The starting design is a 70-residue minibinder that lays two helices against a DNA-binding Xre family transcriptional regulator from Chitinophagaceae.

Target: MEEYPIELQHMGARIRAIRKHRGLKLLDLEDSTGIFDSEISRIERGLVKVEVQTVYRIAKALGVEIKDIFDYNGPLPTSEK

Starting design: SRRVRNMTKDLALILRFIEQLAEFAAETTSRVEKADILKEGEKLKAVSKKQEAKLEAVMAAEARGGPPDQ

From the binder's first helix, L13, F17 and L21 cover a hydrophobic patch that includes the target's M11, V52, I66 and F70. From the second, D36, E40 and K43 form salt bridges with the target's K60 and E65. All structures and binding effects described here are computed, not measured.

## Mutant 1: D10Q, F24K

D10 hydrogen-bonds to target H10, and F24 rests on target V52, Q53 and Y56. The mutant is predicted to bind more loosely than the starting design. Q10 keeps the hydrogen bond and reaches target Y72, but K24 finds no lasting partner, making the lost ring the likelier cause.

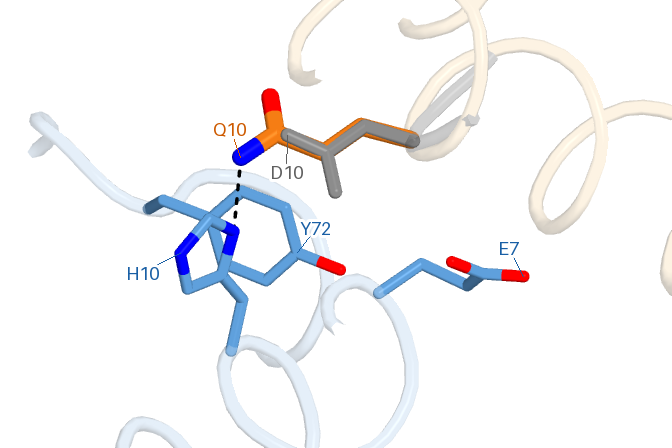
D10Q near target E7, H10 and Y72, with the old side chain gray, the new one orange and target residues blue. Only one of the repeated predictions is pictured each time, with dashes for its possible hydrogen bonds; the discussion ignores those that don't recur across predictions.

## Mutant 2: K9A, F24W

K9 lies against target I6 and E7, and F24 against target V52, Q53 and Y56. Predicted binding is on par with the start. A9 retains only target E7, while W24 holds target Q53 and Y56, suggesting that another aromatic can serve. Binder K50 also pairs with target D71.

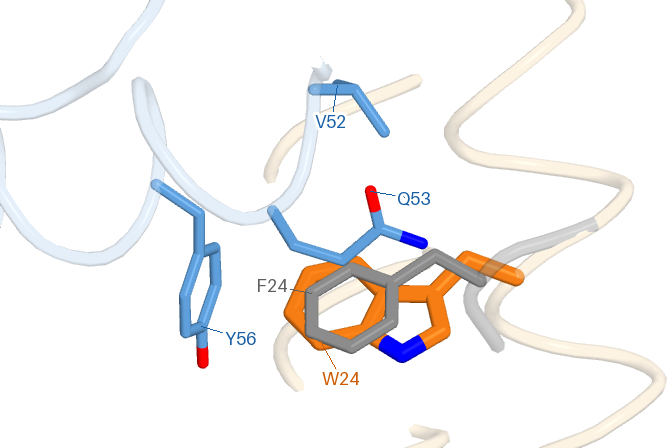
F24W beside target V52, Q53 and Y56.

## Mutant 3: I14T, Q20K

I14 touches target F70, and Q20 contacts target V52 and hydrogen-bonds to its backbone. Under these substitutions the modelled interface becomes stronger, and this mutant becomes the working design. T14 only grazes target F70, and K20 stays on target V52 without the hydrogen bond. The gain may arise in the second helix, where V47 and K50 now engage target D71 and Q51 hydrogen-bonds to the backbone of target F70.

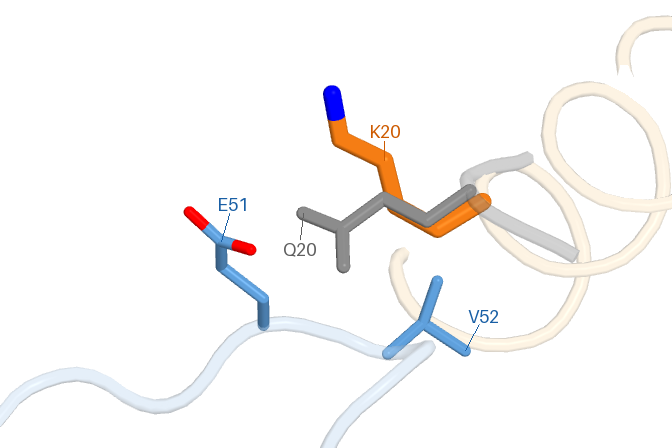
Q20K beside target E51 and V52.

## Mutant 4: T14F, I37F

T14 skims target F70, and I37 leans on target Y56. The prediction is probably looser binding than the working design. F14 reaches target F70 and Y72, and F37 keeps target Y56, but binder F24 loses that tyrosine and binder Q51 loses its hydrogen bond. The added bulk may displace useful neighbors.

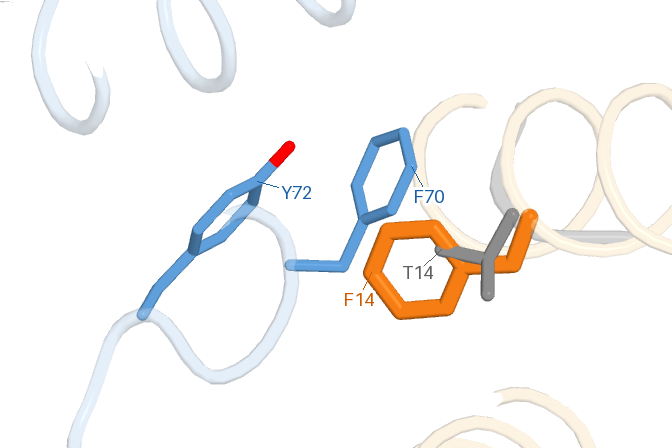
T14F beside target F70 and Y72.

## Mutant 5: F24R, L44E

F24 covers target V52, Q53 and Y56, and L44 meets target F70. This binder is predicted to be far looser than the working design. No reliable pose emerges, so new contacts cannot be read. Placing charges against largely nonpolar surfaces is a plausible cause.

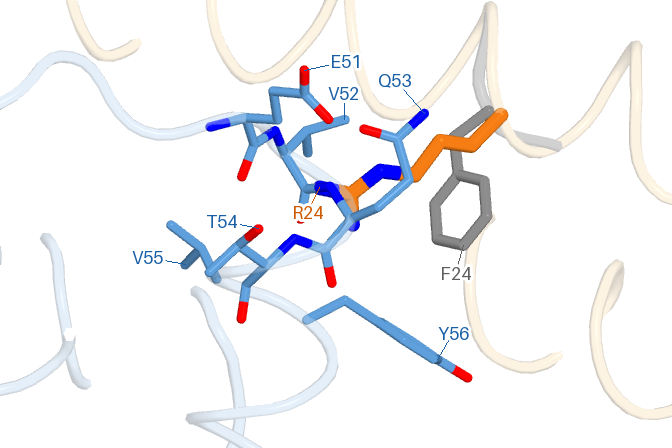
F24R overlaid on the earlier design's pose, near target V52, Q53 and Y56.

## Mutant 6: E27W, L44Y

E27 brushes target Q53, and L44 sits against target F70. With these substitutions the interface is expected to become much weaker. The placement is again uncertain. Tyrosine may be too large or polar for position 44, although W27 could also be responsible.

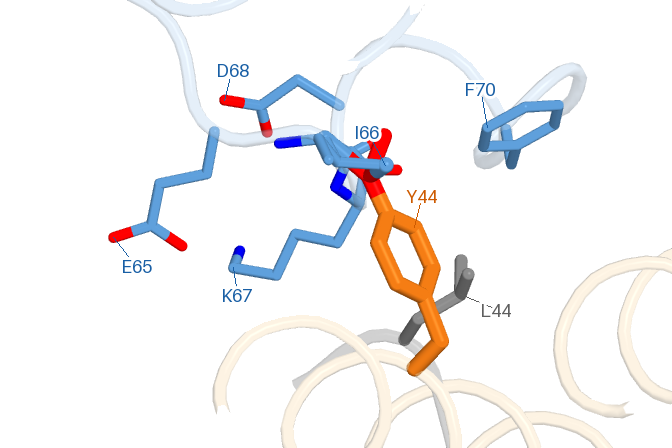
L44Y near target I66, K67 and F70.

## Mutant 7: F17V, K39R

F17 spans target M11, V52, V55 and F70, whereas K39 has no persistent contact. Modelling indicates probably tighter binding, and both substitutions enter the working design. V17 touches only target F70. R39 forms a salt bridge with target E65, despite nearing the like-charged target K60, and binder L44 gains target K67. The new bridge or a closer fit around the smaller valine could explain the gain.

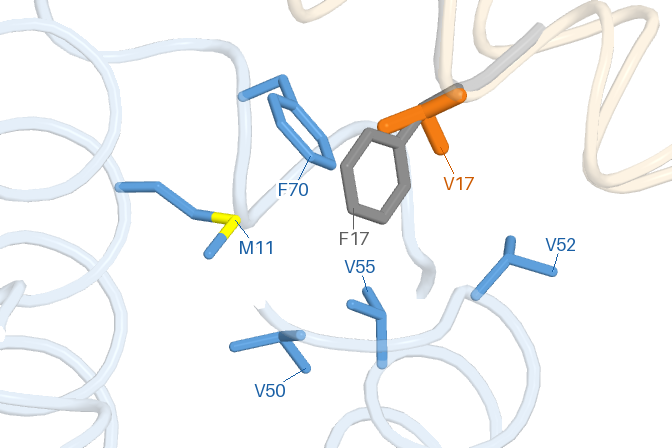
F17V among target M11, V52, V55 and F70.

## Mutant 8: K43E, K54R

K43 pairs with target E65 and lies along target K67, while K54 makes no regular contact. The binder is predicted to be on par with the working design, which is retained. E43 keeps target K67 but puts like charges together at target E65, and R54 reaches target N73. The lost bridge may contribute little.

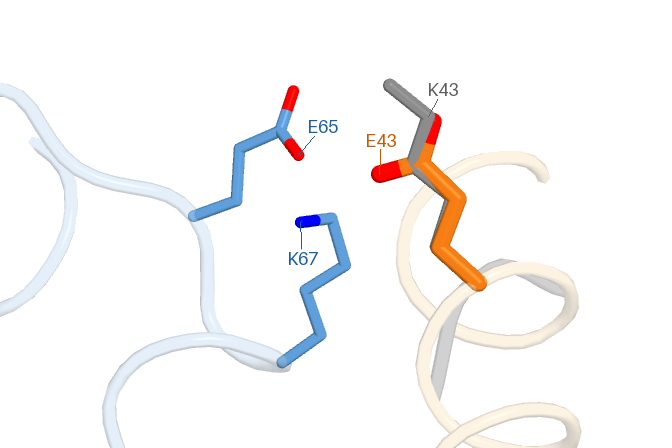
K43E beside target E65 and K67.

## Mutant 9: F24E, D36E

F24 contacts target Q53 and Y56, and D36 hydrogen-bonds to target Y56 and pairs with target K60. Under this pair, the computed interface becomes much weaker. E24 hydrogen-bonds to target Q53, but E36 hardly reaches target Y56, and binder I37 loses it. Neither E36 nor binder E40 bridges to target K60. Disruption of this cluster probably outweighs the new bond.

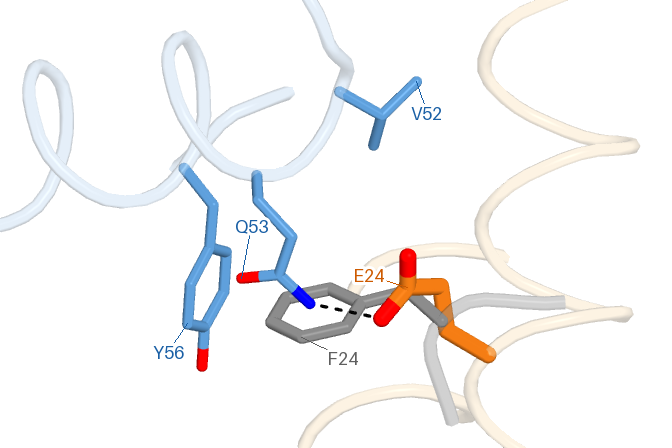
F24E beside target V52, Q53 and Y56.

## Mutant 10: F24V, E33Y

F24 lies on target Q53 and Y56, and E33 just reaches the same tyrosine. Predicted binding is probably indistinguishable from the working design. V24 keeps only target Q53, while Y33, D36 and E40 of the binder close against target Y56. They may compensate for the missing ring.

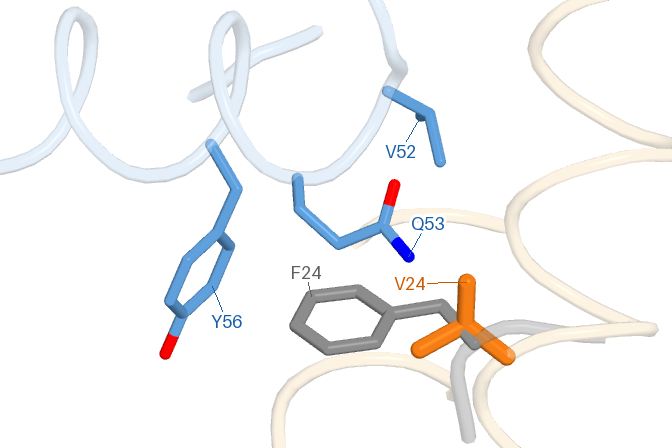
F24V beside target V52, Q53 and Y56.

## Mutant 11: V32E, E42R

Neither V32 nor E42 consistently touches the target. The binder is expected to match the working design. E32 and R42 also stay clear, which probably explains why changing their charges matters so little.

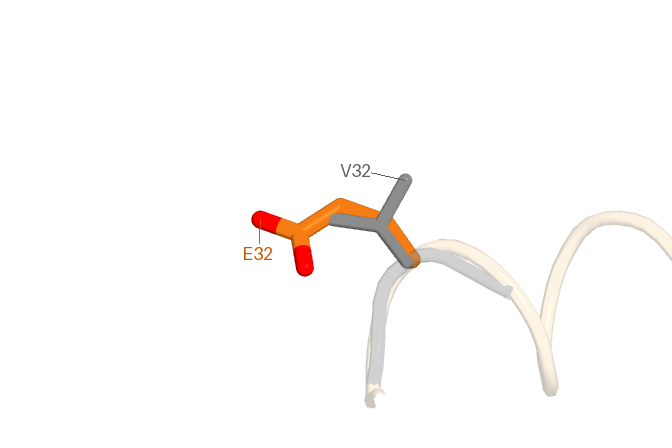
V32E, with no target residue close enough to draw.

## Mutant 12: F24W, K43E

F24 meets target Q53 and Y56, and K43 contacts target E65 and K67. With both replaced, the modelled interface is neither stronger nor weaker. W24 adds target V52, while E43 again trades a salt bridge for like-charge proximity at target E65. Together with mutants 2 and 8, this suggests that each substitution is tolerated.

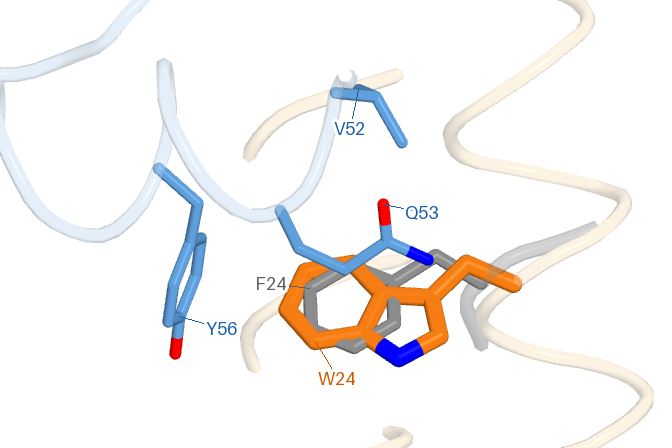
F24W against target V52, Q53 and Y56.

## Mutant 13: D10P, L44M

D10 hydrogen-bonds to target H10 and touches target Y72, while L44 rests on target K67 and F70. The prediction is far looser binding than the working design. M44 adds target I66, but P10 loses the hydrogen bond, and binder N6, K9 and L13 shed contacts with target I6 or M11. Proline may distort the first helix, though its effect is not isolated.

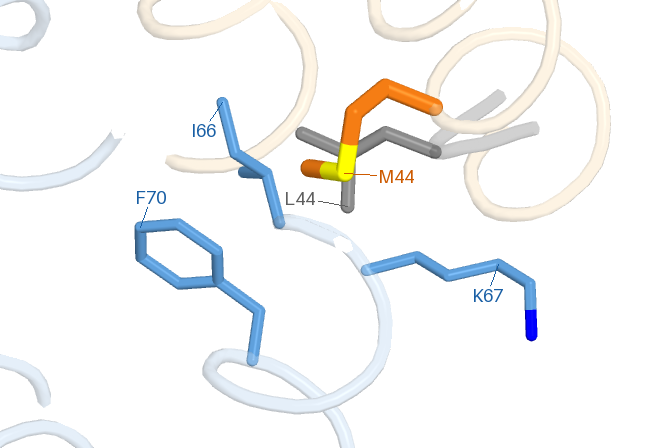
L44M beside target I66, K67 and F70.

## Mutant 14: E27R, V47A

E27 grazes target Q53, and V47 contacts target K67, F70 and D71. Computed binding is level with the working design. R27 hydrogen-bonds to target Q53, A47 scarcely reaches target K67, and binder R39 loses its bridge to target E65. Gains and losses may cancel.

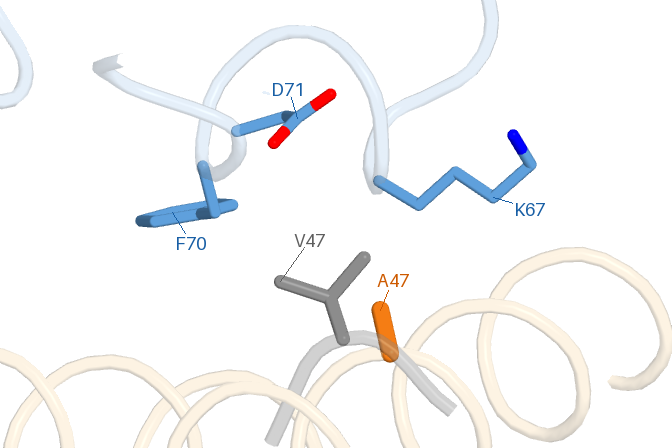
V47A near target K67, F70 and D71.

## Mutant 15: D10A, K50I

D10 hydrogen-bonds to target H10, and K50 forms a salt bridge with target D71. Under these substitutions the interface is predicted to become much weaker. A10 only skims target E7 and Y72, and I50 has no stable partner. Neither nonpolar side chain can replace the polar link it removes, and either loss could be responsible.

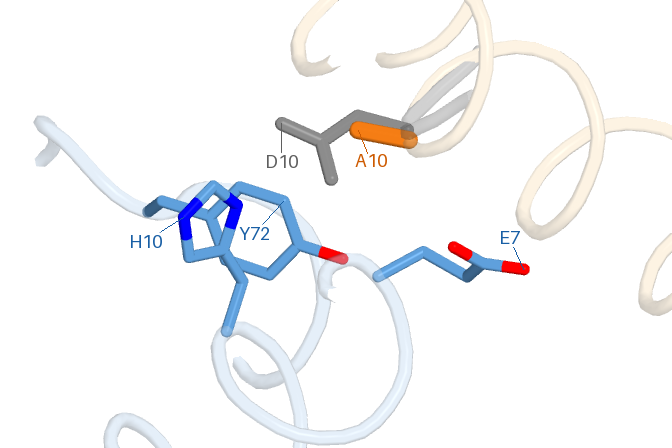
D10A near target E7, H10 and Y72.

## Mutant 16: F24N, E40F

F24 covers target Q53 and Y56. E40 pairs with target K60, touches target E65 and I66, and hydrogen-bonds to the latter's backbone. The mutant is predicted to be far looser than the working design, and it has no dependable pose. Phenylalanine cannot supply the polar bonds of E40, and asparagine offers little nonpolar surface, so both may contribute.

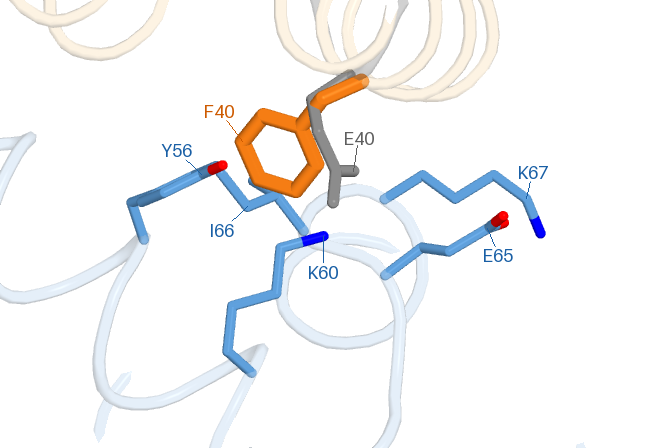
E40F overlaid on the earlier design's pose, near target K60, E65 and I66.

## Mutant 17: K50M, Q51I

K50 pairs with target D71, and Q51 hydrogen-bonds to the backbone of target F70. Modelling again makes the binder much looser than the working design. M50 makes no lasting contact, I51 only brushes target F70, and binder V47 leaves target D71. As mutant 15 also suggests, this end of the helix appears to need polar partners for the target.

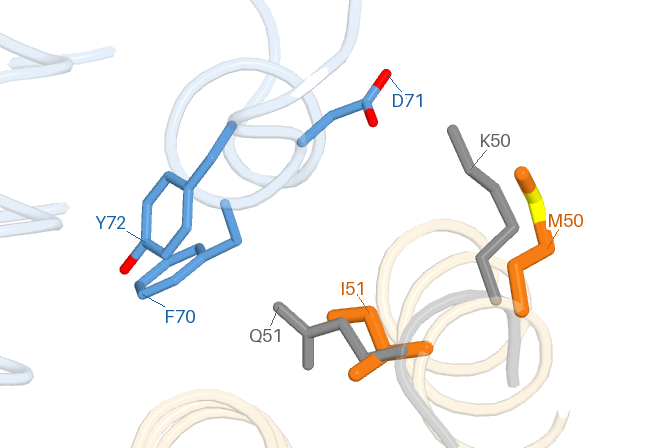
Q51I and K50M near target F70, D71 and Y72.

## Mutant 18: V17Y, I37F

V17 touches target F70, and I37 touches target Y56. With these aromatics, the interface is expected to become much weaker. Y17 reaches target M11, V52, V55 and F70 and hydrogen-bonds to the backbone of target V50. F37 keeps target Y56, but binder F24 loses it, as in mutant 4, and binder E40 parts from target K60. The rings may wedge the second helix out of position.

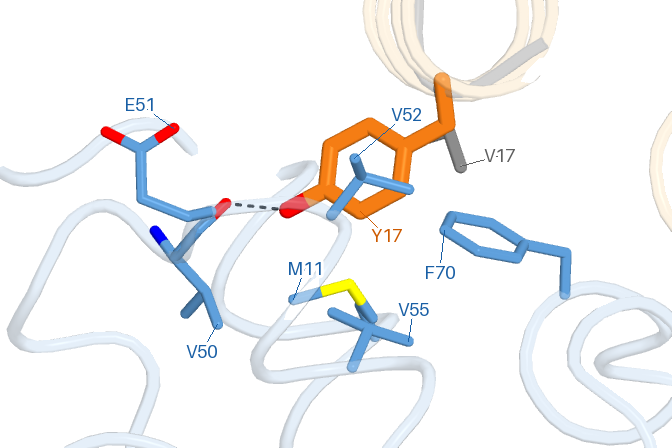
V17Y among target M11, V50, V52, V55 and F70.

## The resulting design

The best design overall is mutant 7, which carries I14T, F17V, Q20K and K39R. It has a confidently modelled interface and is predicted to bind more tightly than the start.

Final design: SRRVRNMTKDLALTLRVIEKLAEFAAETTSRVEKADILREGEKLKAVSKKQEAKLEAVMAAEARGGPPDQ

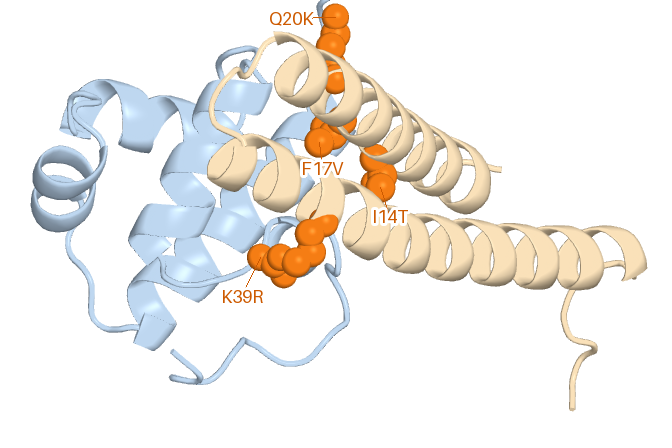
The final complex, with the target pale blue, the binder pale orange and side chains that differ from the start as orange spheres.

## What the target wants

Because substitutions come in pairs, preferences at single positions remain inferences. The predictions favor a binder with moderately sized nonpolar residues, L13, V17, L21 and L44, over the patch formed by the target's M11, V52, I66 and F70. Beside target Y56, they favor I37 and an aromatic at 24, although valine is tolerated there when accompanied by Y33.

Around this core, they favor polar links: D10 to target H10, D36 and E40 to target K60, K50 to target D71, and Q51 to the backbone of target F70. R39 suits target E65, while binder positions 32, 42 and 43 tolerate changes of charge.

The predictions argue against polar or charged residues at 24, replacing L44, nonpolar residues at 10, 40, 50 or 51, and added aromatic bulk at 14, 17 or 37. A larger side chain can touch more of this target and still come with weaker predicted binding.